Scientist: The target is a PIN domain protein from Cytophagaceae: MNLTDVPARYYFDTSIFGGYYDDEFLFETNLIFEKVLSGKIICLYSEIIEEELKKAPSRVTKLFNTLNDNQKEKIHISEEILMLAHEYITEKVVGETSLYDCIHIAAATVHQADALISWNFKHIVNSNRIIGYNHINSQRGLIQITIKSPREIL

The starting minibinder is: QRLSLEEMEQLLLRMAAFLRAEENGEDLSEFADLSLDDFVDRMFGFPGEPYDDDDYDEWFRRVRR

The predicted pose of the binder on its target:
């Protein structure tokens, strides 16, 4: 398999599954899921998202469960991920109310996602915060994580 | 009950220590009160019953908060 045939590994936060049903985000979200169904994108997701989806409206959970095993890649939360998320907080990239978002960024970074995609513009798809995350990543010898909304990556 | 900044940091560090001990095959008895489910609930505030489909807008706003 050459590089042009390898599916992109995009980390989905929970907002991507929610956007499937939101009038404002529906169009771009559907295009993302078309790429998952056609094998162009693999959906990276963490155990945190599974726990959050237990509380989500049933149609959101059903959407997640329609993806088969070769369309998803599960990330297990590890000490490395939590300690990197902690570094983002202690370096004041975001406030303490954004620790959940820091775990998403850390999981995507440690597992070398091709991009993190999200509809969370406050704390994830935010230019100043992305610079902060990637500054810390660089200092730790980690990858520069690409963080974009579906509108930006399509 | 909402956690303070210090309490959130301590819970995160304690969860990290648990995951390290589990990976290394160490004694986990001091972590008997920890689970990933409880960690998420306490850190991010999704306690109680799942959201109804009729409450989708509230849920989606909270997820993007």
């Amino acid at each position: 398999m050459n590089l042009t045939d390898v599916p992109a590994r995009y980390y989905f936060d929970t907002s991507i599954f929610g956007g499937y049903y939101d009038d404002e985000f529906l169009f771009e979200t559907n295009l993302i899921f078309e790429k998952v169904l056609s094998g162009k994108i693999i959906c990276l997701y963490s155990e945190i998202i599974e726990e959050e989806l237990k509380k989500a409206p049933s149609r959101v959970t059903k959407l997640f469960n329609t993806l088969n095993d070769n369309q998803k890649e599960k990330i297990h939360i590890s000490e490395e991920i939590l300690m990197l998320a902690h570094e983002y907080i202690t370096e004041k990239v975001v406030g303490e109310t954004s620790l959940y978002d820091c775990i998403h960024i850390a999981a995507a970074t440690v597992h070398q996602a091709d991009a993190l995609i999200s509809w969370n513009f406050k704390h994830i798809v935010n230019s100043n915060r992305i610079i902060g995350y990637n500054h810390i990543n660089s200092q730790r010898g980690l990858i520069q994580i690409t963080i974009k909304s579906p509108r930006e990556i399509l | 009950q909402r956690l303070s900044l210090e309490e959130m940091e301590q819970l995160l560090l304690r969860m990290a220590a648990f995951l390290r001990a589990e990976e290394n095959g160490e004694d986990l008895s001091e972590f008997a009160d920890l689970s990933l489910d409880d960690f998420v609930d306490r850190m991010f505030g999704f306690p109680g019953e799942p959201y109804d489909d009729d409450d989708y807008d509230e849920w989606f706003r909270r997820v993007r908060r």

All structures and binding outcomes here are computed predictions, not measurements.

What do D37E, F44M and D52G do? Binder D37 sits near target E51, F44 touches target L99, Y100 and I103, and D52 grazes target P57.

Colleague: They are predicted to impair binding greatly. E37 gains a salt bridge to target K54, but M44 only brushes target L99 and Y100, so lost hydrophobic packing may be responsible.

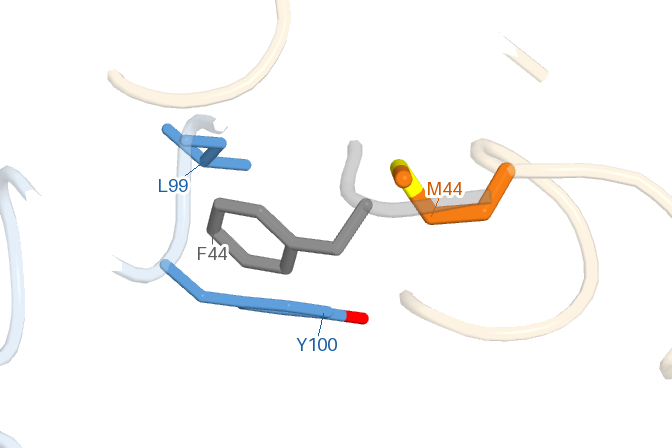
F44M by target L99 and Y100, old binder overlaid (old side chain gray, new orange, target blue). Only one of the repeated predictions is pictured each time, with dashes for its possible hydrogen bonds; only those that persist from model to model count as bonds in the text.

Scientist: From the start again, L5F, D37E and D41N? L5, in helix 1, touches target E96; D41 grazes target K55.

Colleague: This mutant is predicted to bind more tightly and becomes the best design so far. F5 additionally reaches target I89, plausibly burying more hydrophobic surface, though no substitution is isolated.

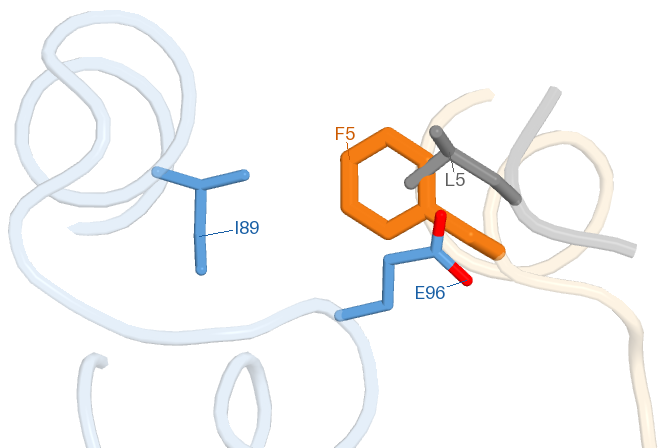
L5F by target I89 and E96.

Scientist: Building on that, L19R, L36E and N41L? L19 meets target I77, S78 and L82; L36, in helix 2, meets target E47 and E51.

Colleague: The predicted effect is strongly negative. R19 pairs with target E79 but abandons its old patch, while E36 and L41 hold no steady contact. The salt bridge apparently cannot repay that packing.

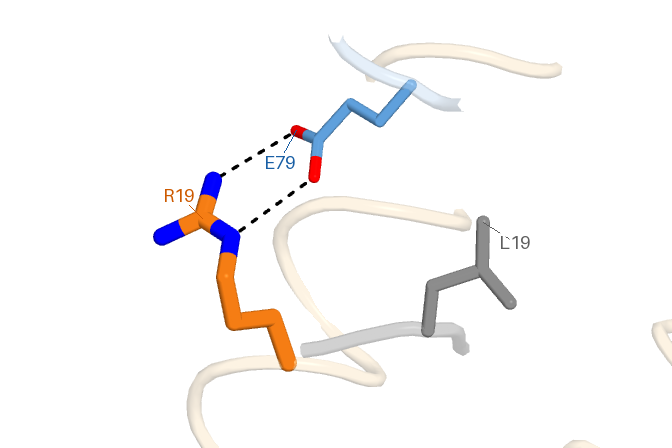
L19R by target E79, old binder overlaid.

Scientist: L13F, L36Y and R64H? L13 rests against target M83 and H86, and R64, in helix 3, against target F25 and W119.

Colleague: Predicted binding is much weaker. The binder has no reliable placement, so contacts cannot explain why.

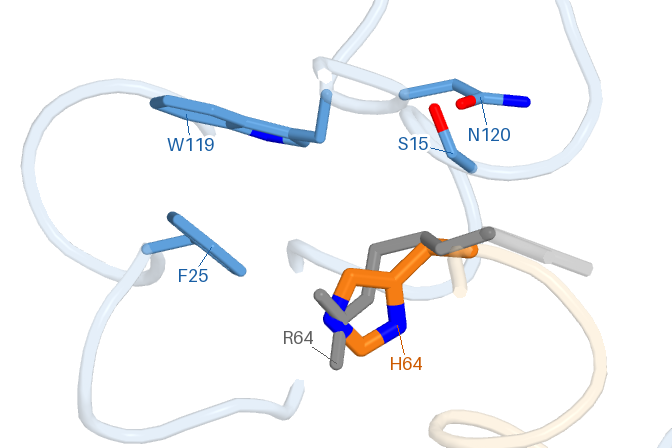
R64H by target F25 and W119.

Scientist: D52G, Y56F and F60Y? Both rings cover target G18 and D22, and Y56 hydrogen-bonds to those residues' backbone.

Colleague: Predicted binding is about unchanged, so these aren't kept. F56 loses those bonds while Y60 gains others to the backbone of target S15 and G19, possibly an even trade.

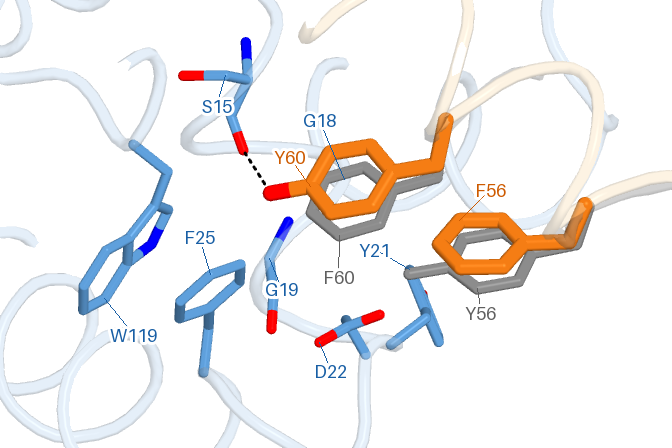
Y56F and F60Y by target S15, G18, G19 and D22.

Scientist: F5Y, R64Q and R65K? F5 touches target I89 and E96; R65's backbone bonds to target N120.

Colleague: The predicted effect is neutral, and the best design so far stands. Their contacts persist, which probably explains it, and Q64 adds a bond to target W119's backbone.

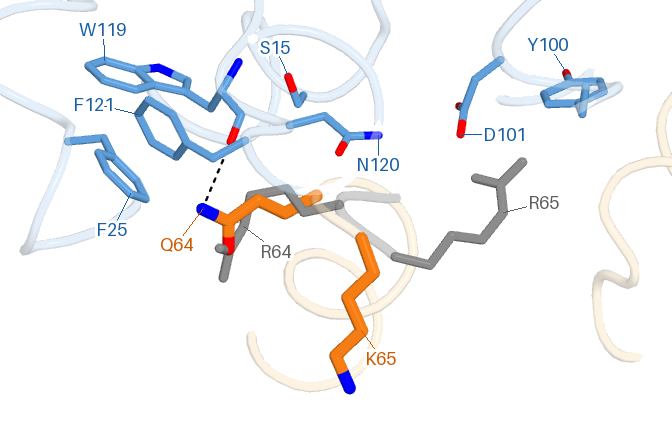
R64Q and R65K by target F25, W119 and N120.

Scientist: L12W, P47D and D52W? L12 nestles among target L82, H86, L99 and I103; loop residue P47 grazes target K55.

Colleague: They are predicted to impair binding severely, leaving no dependable pose. Tryptophan may be too bulky for leucine's pocket.

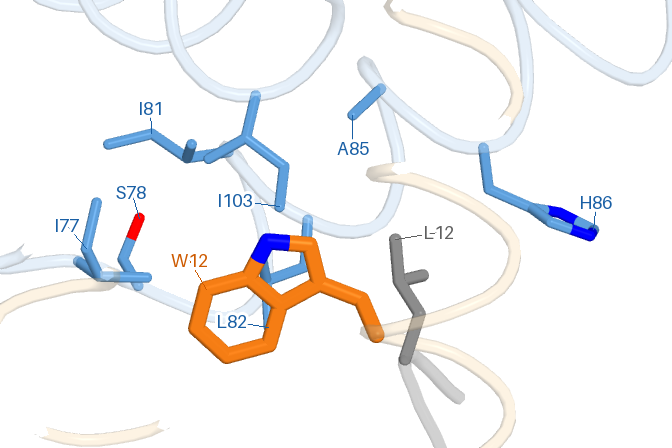
L12W by target L82, H86 and I103, overlaid on the earlier pose.

Scientist: M15Q, F39L and D53P? M15 and F39 touch target L82; loop residue D53 hydrogen-bonds to target S58 and R59.

Colleague: This mutant is predicted to bind far more weakly, and its placement is uncertain. Proline lacks aspartate's bonding side chain and charge, one possible cause.

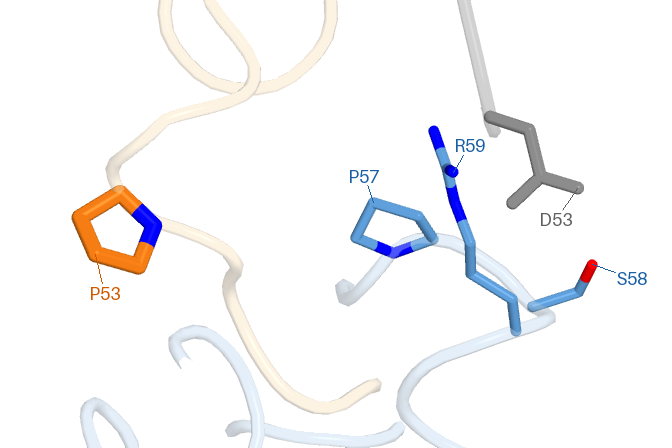
D53P by target P57, S58 and R59, overlaid on the earlier pose.

Scientist: M8K, F44M and Y56F? M8 skims target E96 and L99; F44 now leans on target Y100.

Colleague: Predicted binding weakens sharply, with no trustworthy pose. Y56F was tolerated earlier, so suspicion falls on the other two.

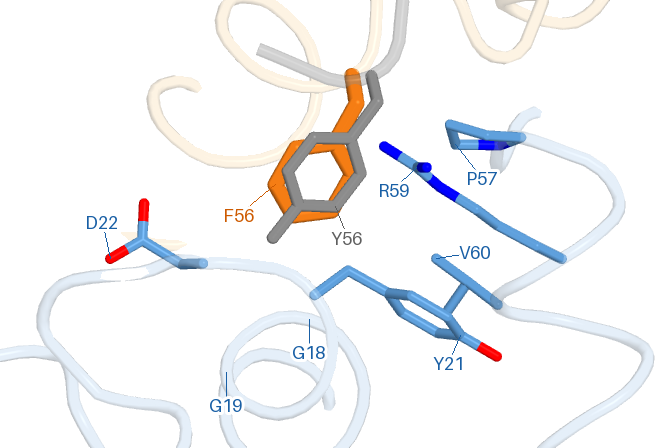
Y56F by target G18, Y21 and D22.

Scientist: F5H, F39Y and D53G? F39 lies against target L82 and I103, and D53 forms a salt bridge with target R59.

Colleague: The predicted effect is heavily negative. Y39 gains a hydrogen bond to target H86, but H5 disengages and G53 loses aspartate's bonds, which likely matters more.

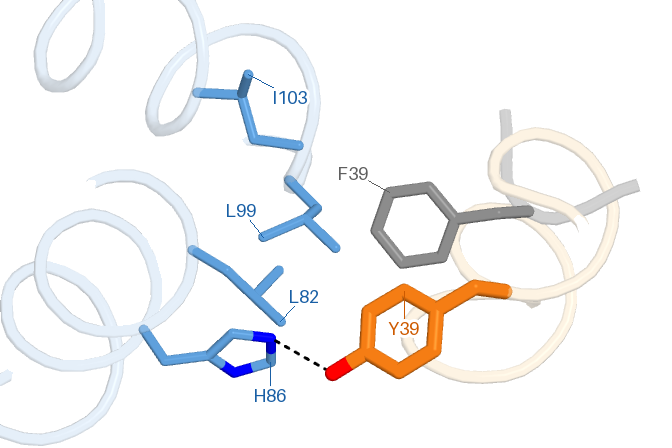
F39Y by target L82, H86, L99 and I103.

Scientist: M8F, L13F and V63M? V63 sits against target S15.

Colleague: Much weaker binding is predicted, without a settled pose. All three side chains grow, so crowding is conceivable.

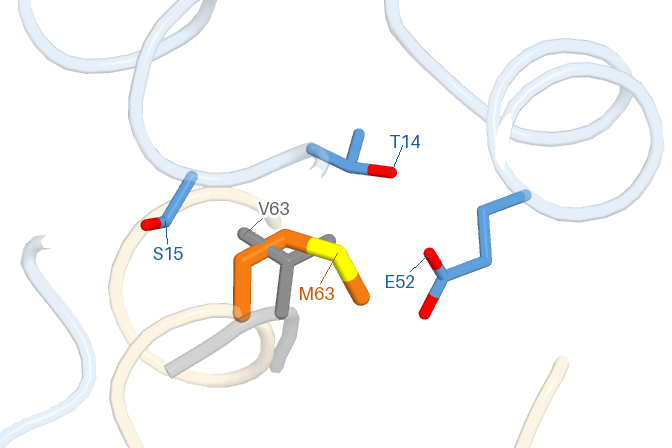
V63M by target T14, S15 and E52.

Scientist: M8F, N41H and F44V? N41 grazes target K55, while F44 contacts target Y100.

Colleague: These are predicted to impair binding greatly. The arrangement is unresolved, though valine may be too short to reach that tyrosine.

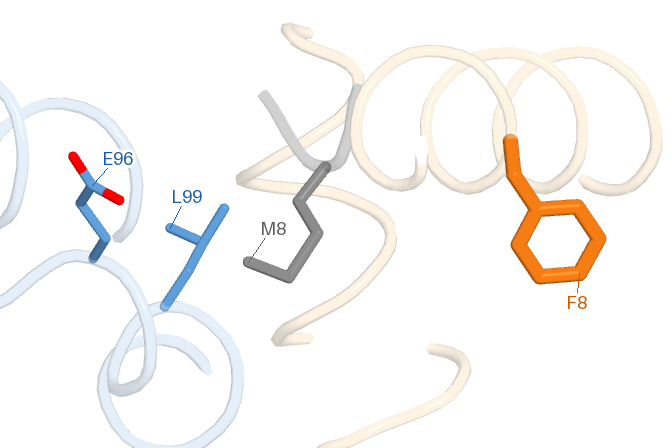
M8F by target E96 and L99, overlaid on the earlier pose.

Scientist: V40M, Y51V and Y56F? V40 meets target I48, E51 and Y100; Y51 touches target P57 and pairs backbones with target K55.

Colleague: This mutant is predicted to bind more weakly. M40 and V51 keep their partners, and F56 again lacks the hydroxyl's bonds. Binder F39 and M43 lose some packing, perhaps because methionine shifts helix 2.

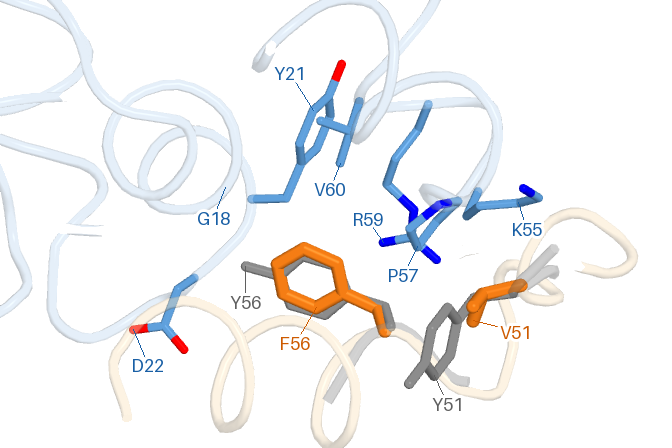
Y56F and Y51V by target D22, K55 and P57.

Scientist: L36N, V40M and D52F? L36 and V40 both contact target E51.

Colleague: The predicted effect is large and negative. With no credible pose, disturbed helix 2 packing is only a guess.

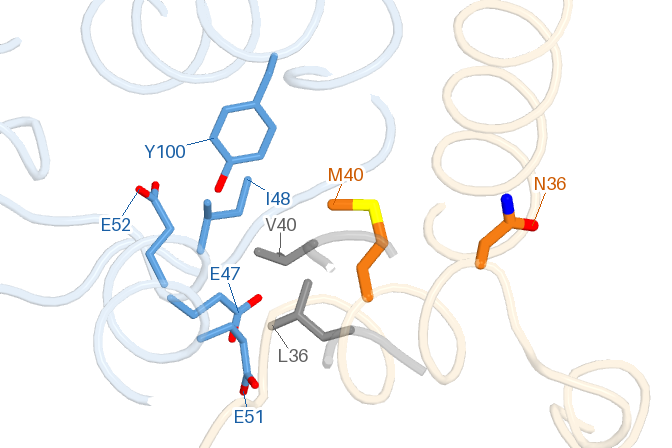
V40M and L36N by target E47, I48 and E51, overlaid on the earlier pose.

Scientist: D38T, F44L and Y56F? D38 has no lasting contact, F44 meets target Y100, and Y56 bonds to target G18 and D22.

Colleague: They are predicted to improve binding, making this the best design so far. L44 touches target E52 and Y100, F56 keeps the ring's packing, and T38 stays clear. Leucine may fit better, or shedding negative charge may help near the target's glutamates; the effects aren't separable.

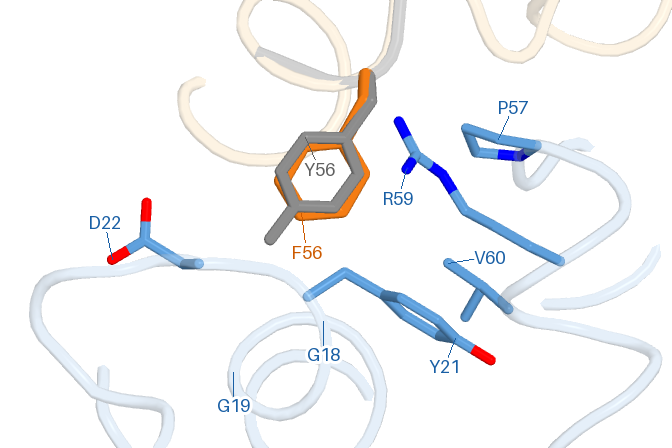
Y56F by target G18, Y21, D22 and P57.

Scientist: From there, F5K, R20G and F60N? F5 touches target I89, E96 and L99, R20 pairs with target E79, and F60 covers target G18, G19 and F25.

Colleague: Predicted binding is far weaker, with no clear placement. Removing two aromatic rings and a salt bridge probably strips away too much.

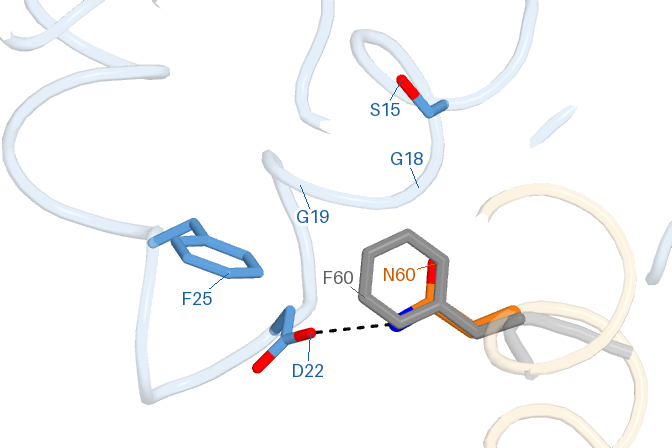
F60N by target G18, G19 and F25.

Scientist: S4N, D52G and F60Y? S4 makes no steady contact, and F60 also touches target S15.

Colleague: Predicted binding hardly changes, so none is kept. Y60 again bonds to the backbone of target S15 and G19, while binder D53 loses some hydrogen bonds, perhaps cancelling any gain.

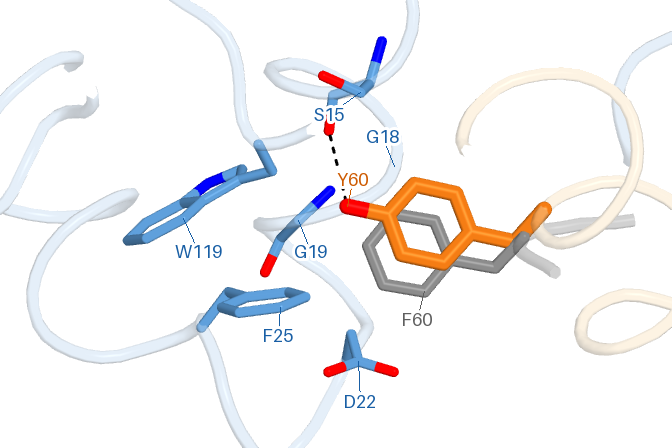
F60Y by target S15, G19 and F25.

Scientist: M15F, R20N and L36N? The old residues contact target L82, E79 and E47, respectively.

Colleague: They are predicted to impair binding severely. The pose is uncertain, but losing arginine's charge and leucine's packing could contribute.

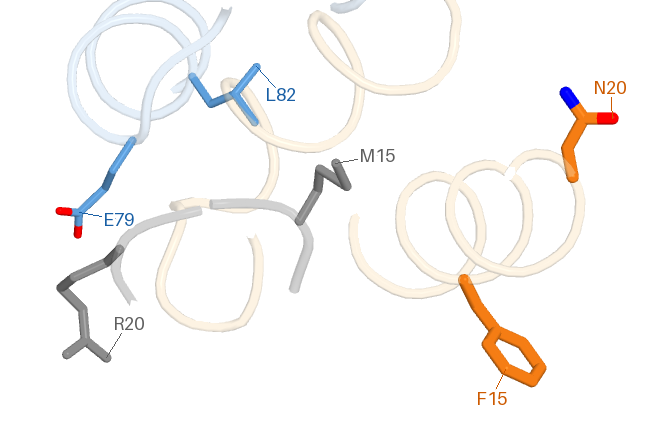
M15F and R20N by target E79 and L82, overlaid on the earlier pose.

Scientist: Which design is best overall?

Colleague: The one carrying L5F, D37E, D38T, D41N, F44L and Y56F, predicted to bind far more tightly than the start: QRLSFEEMEQLLLRMAAFLRAEENGEDLSEFADLSLETFVNRMLGFPGEPYDDDDFDEWFRRVRR

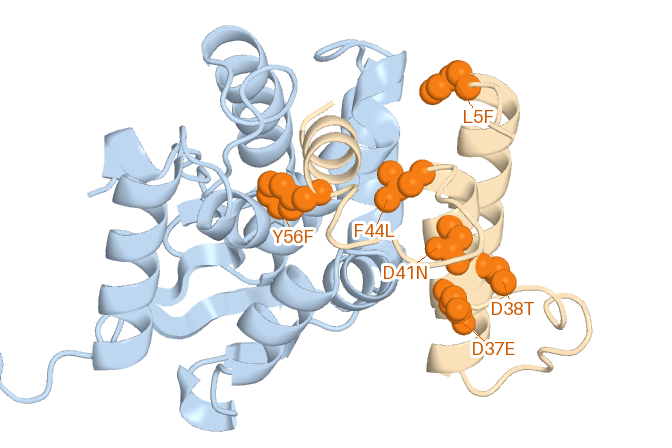
The final complex, target pale blue and binder pale orange, with substituted side chains as orange spheres.

Scientist: What does this target want from a binder?

Colleague: The predictions favor well-fitted hydrophobic side chains on all three helices. In helix 1, that means an aromatic at position 5 against target I89, and leucines at 12 and 19 around target L82, with R20 facing target E79. In helix 2, it means L36, F39, V40 and L44 against target E47, I103, I48 and Y100, respectively. In helix 3, aromatics at 56, 59 and 60 cover target G18, whose lack of a side chain leaves room for rings. The loop supplies backbone bonds to target K55 and an aspartate at 53 for target S58 and R59.

The predictions disfavor mutants that put charged or small polar residues at those hydrophobic positions, enlarge binder L12, L13 or V40, or replace D53 or R20. An added hydrogen bond or salt bridge is no guarantee of a predicted gain. Since the substitutions come in groups, each position's preference remains an inference.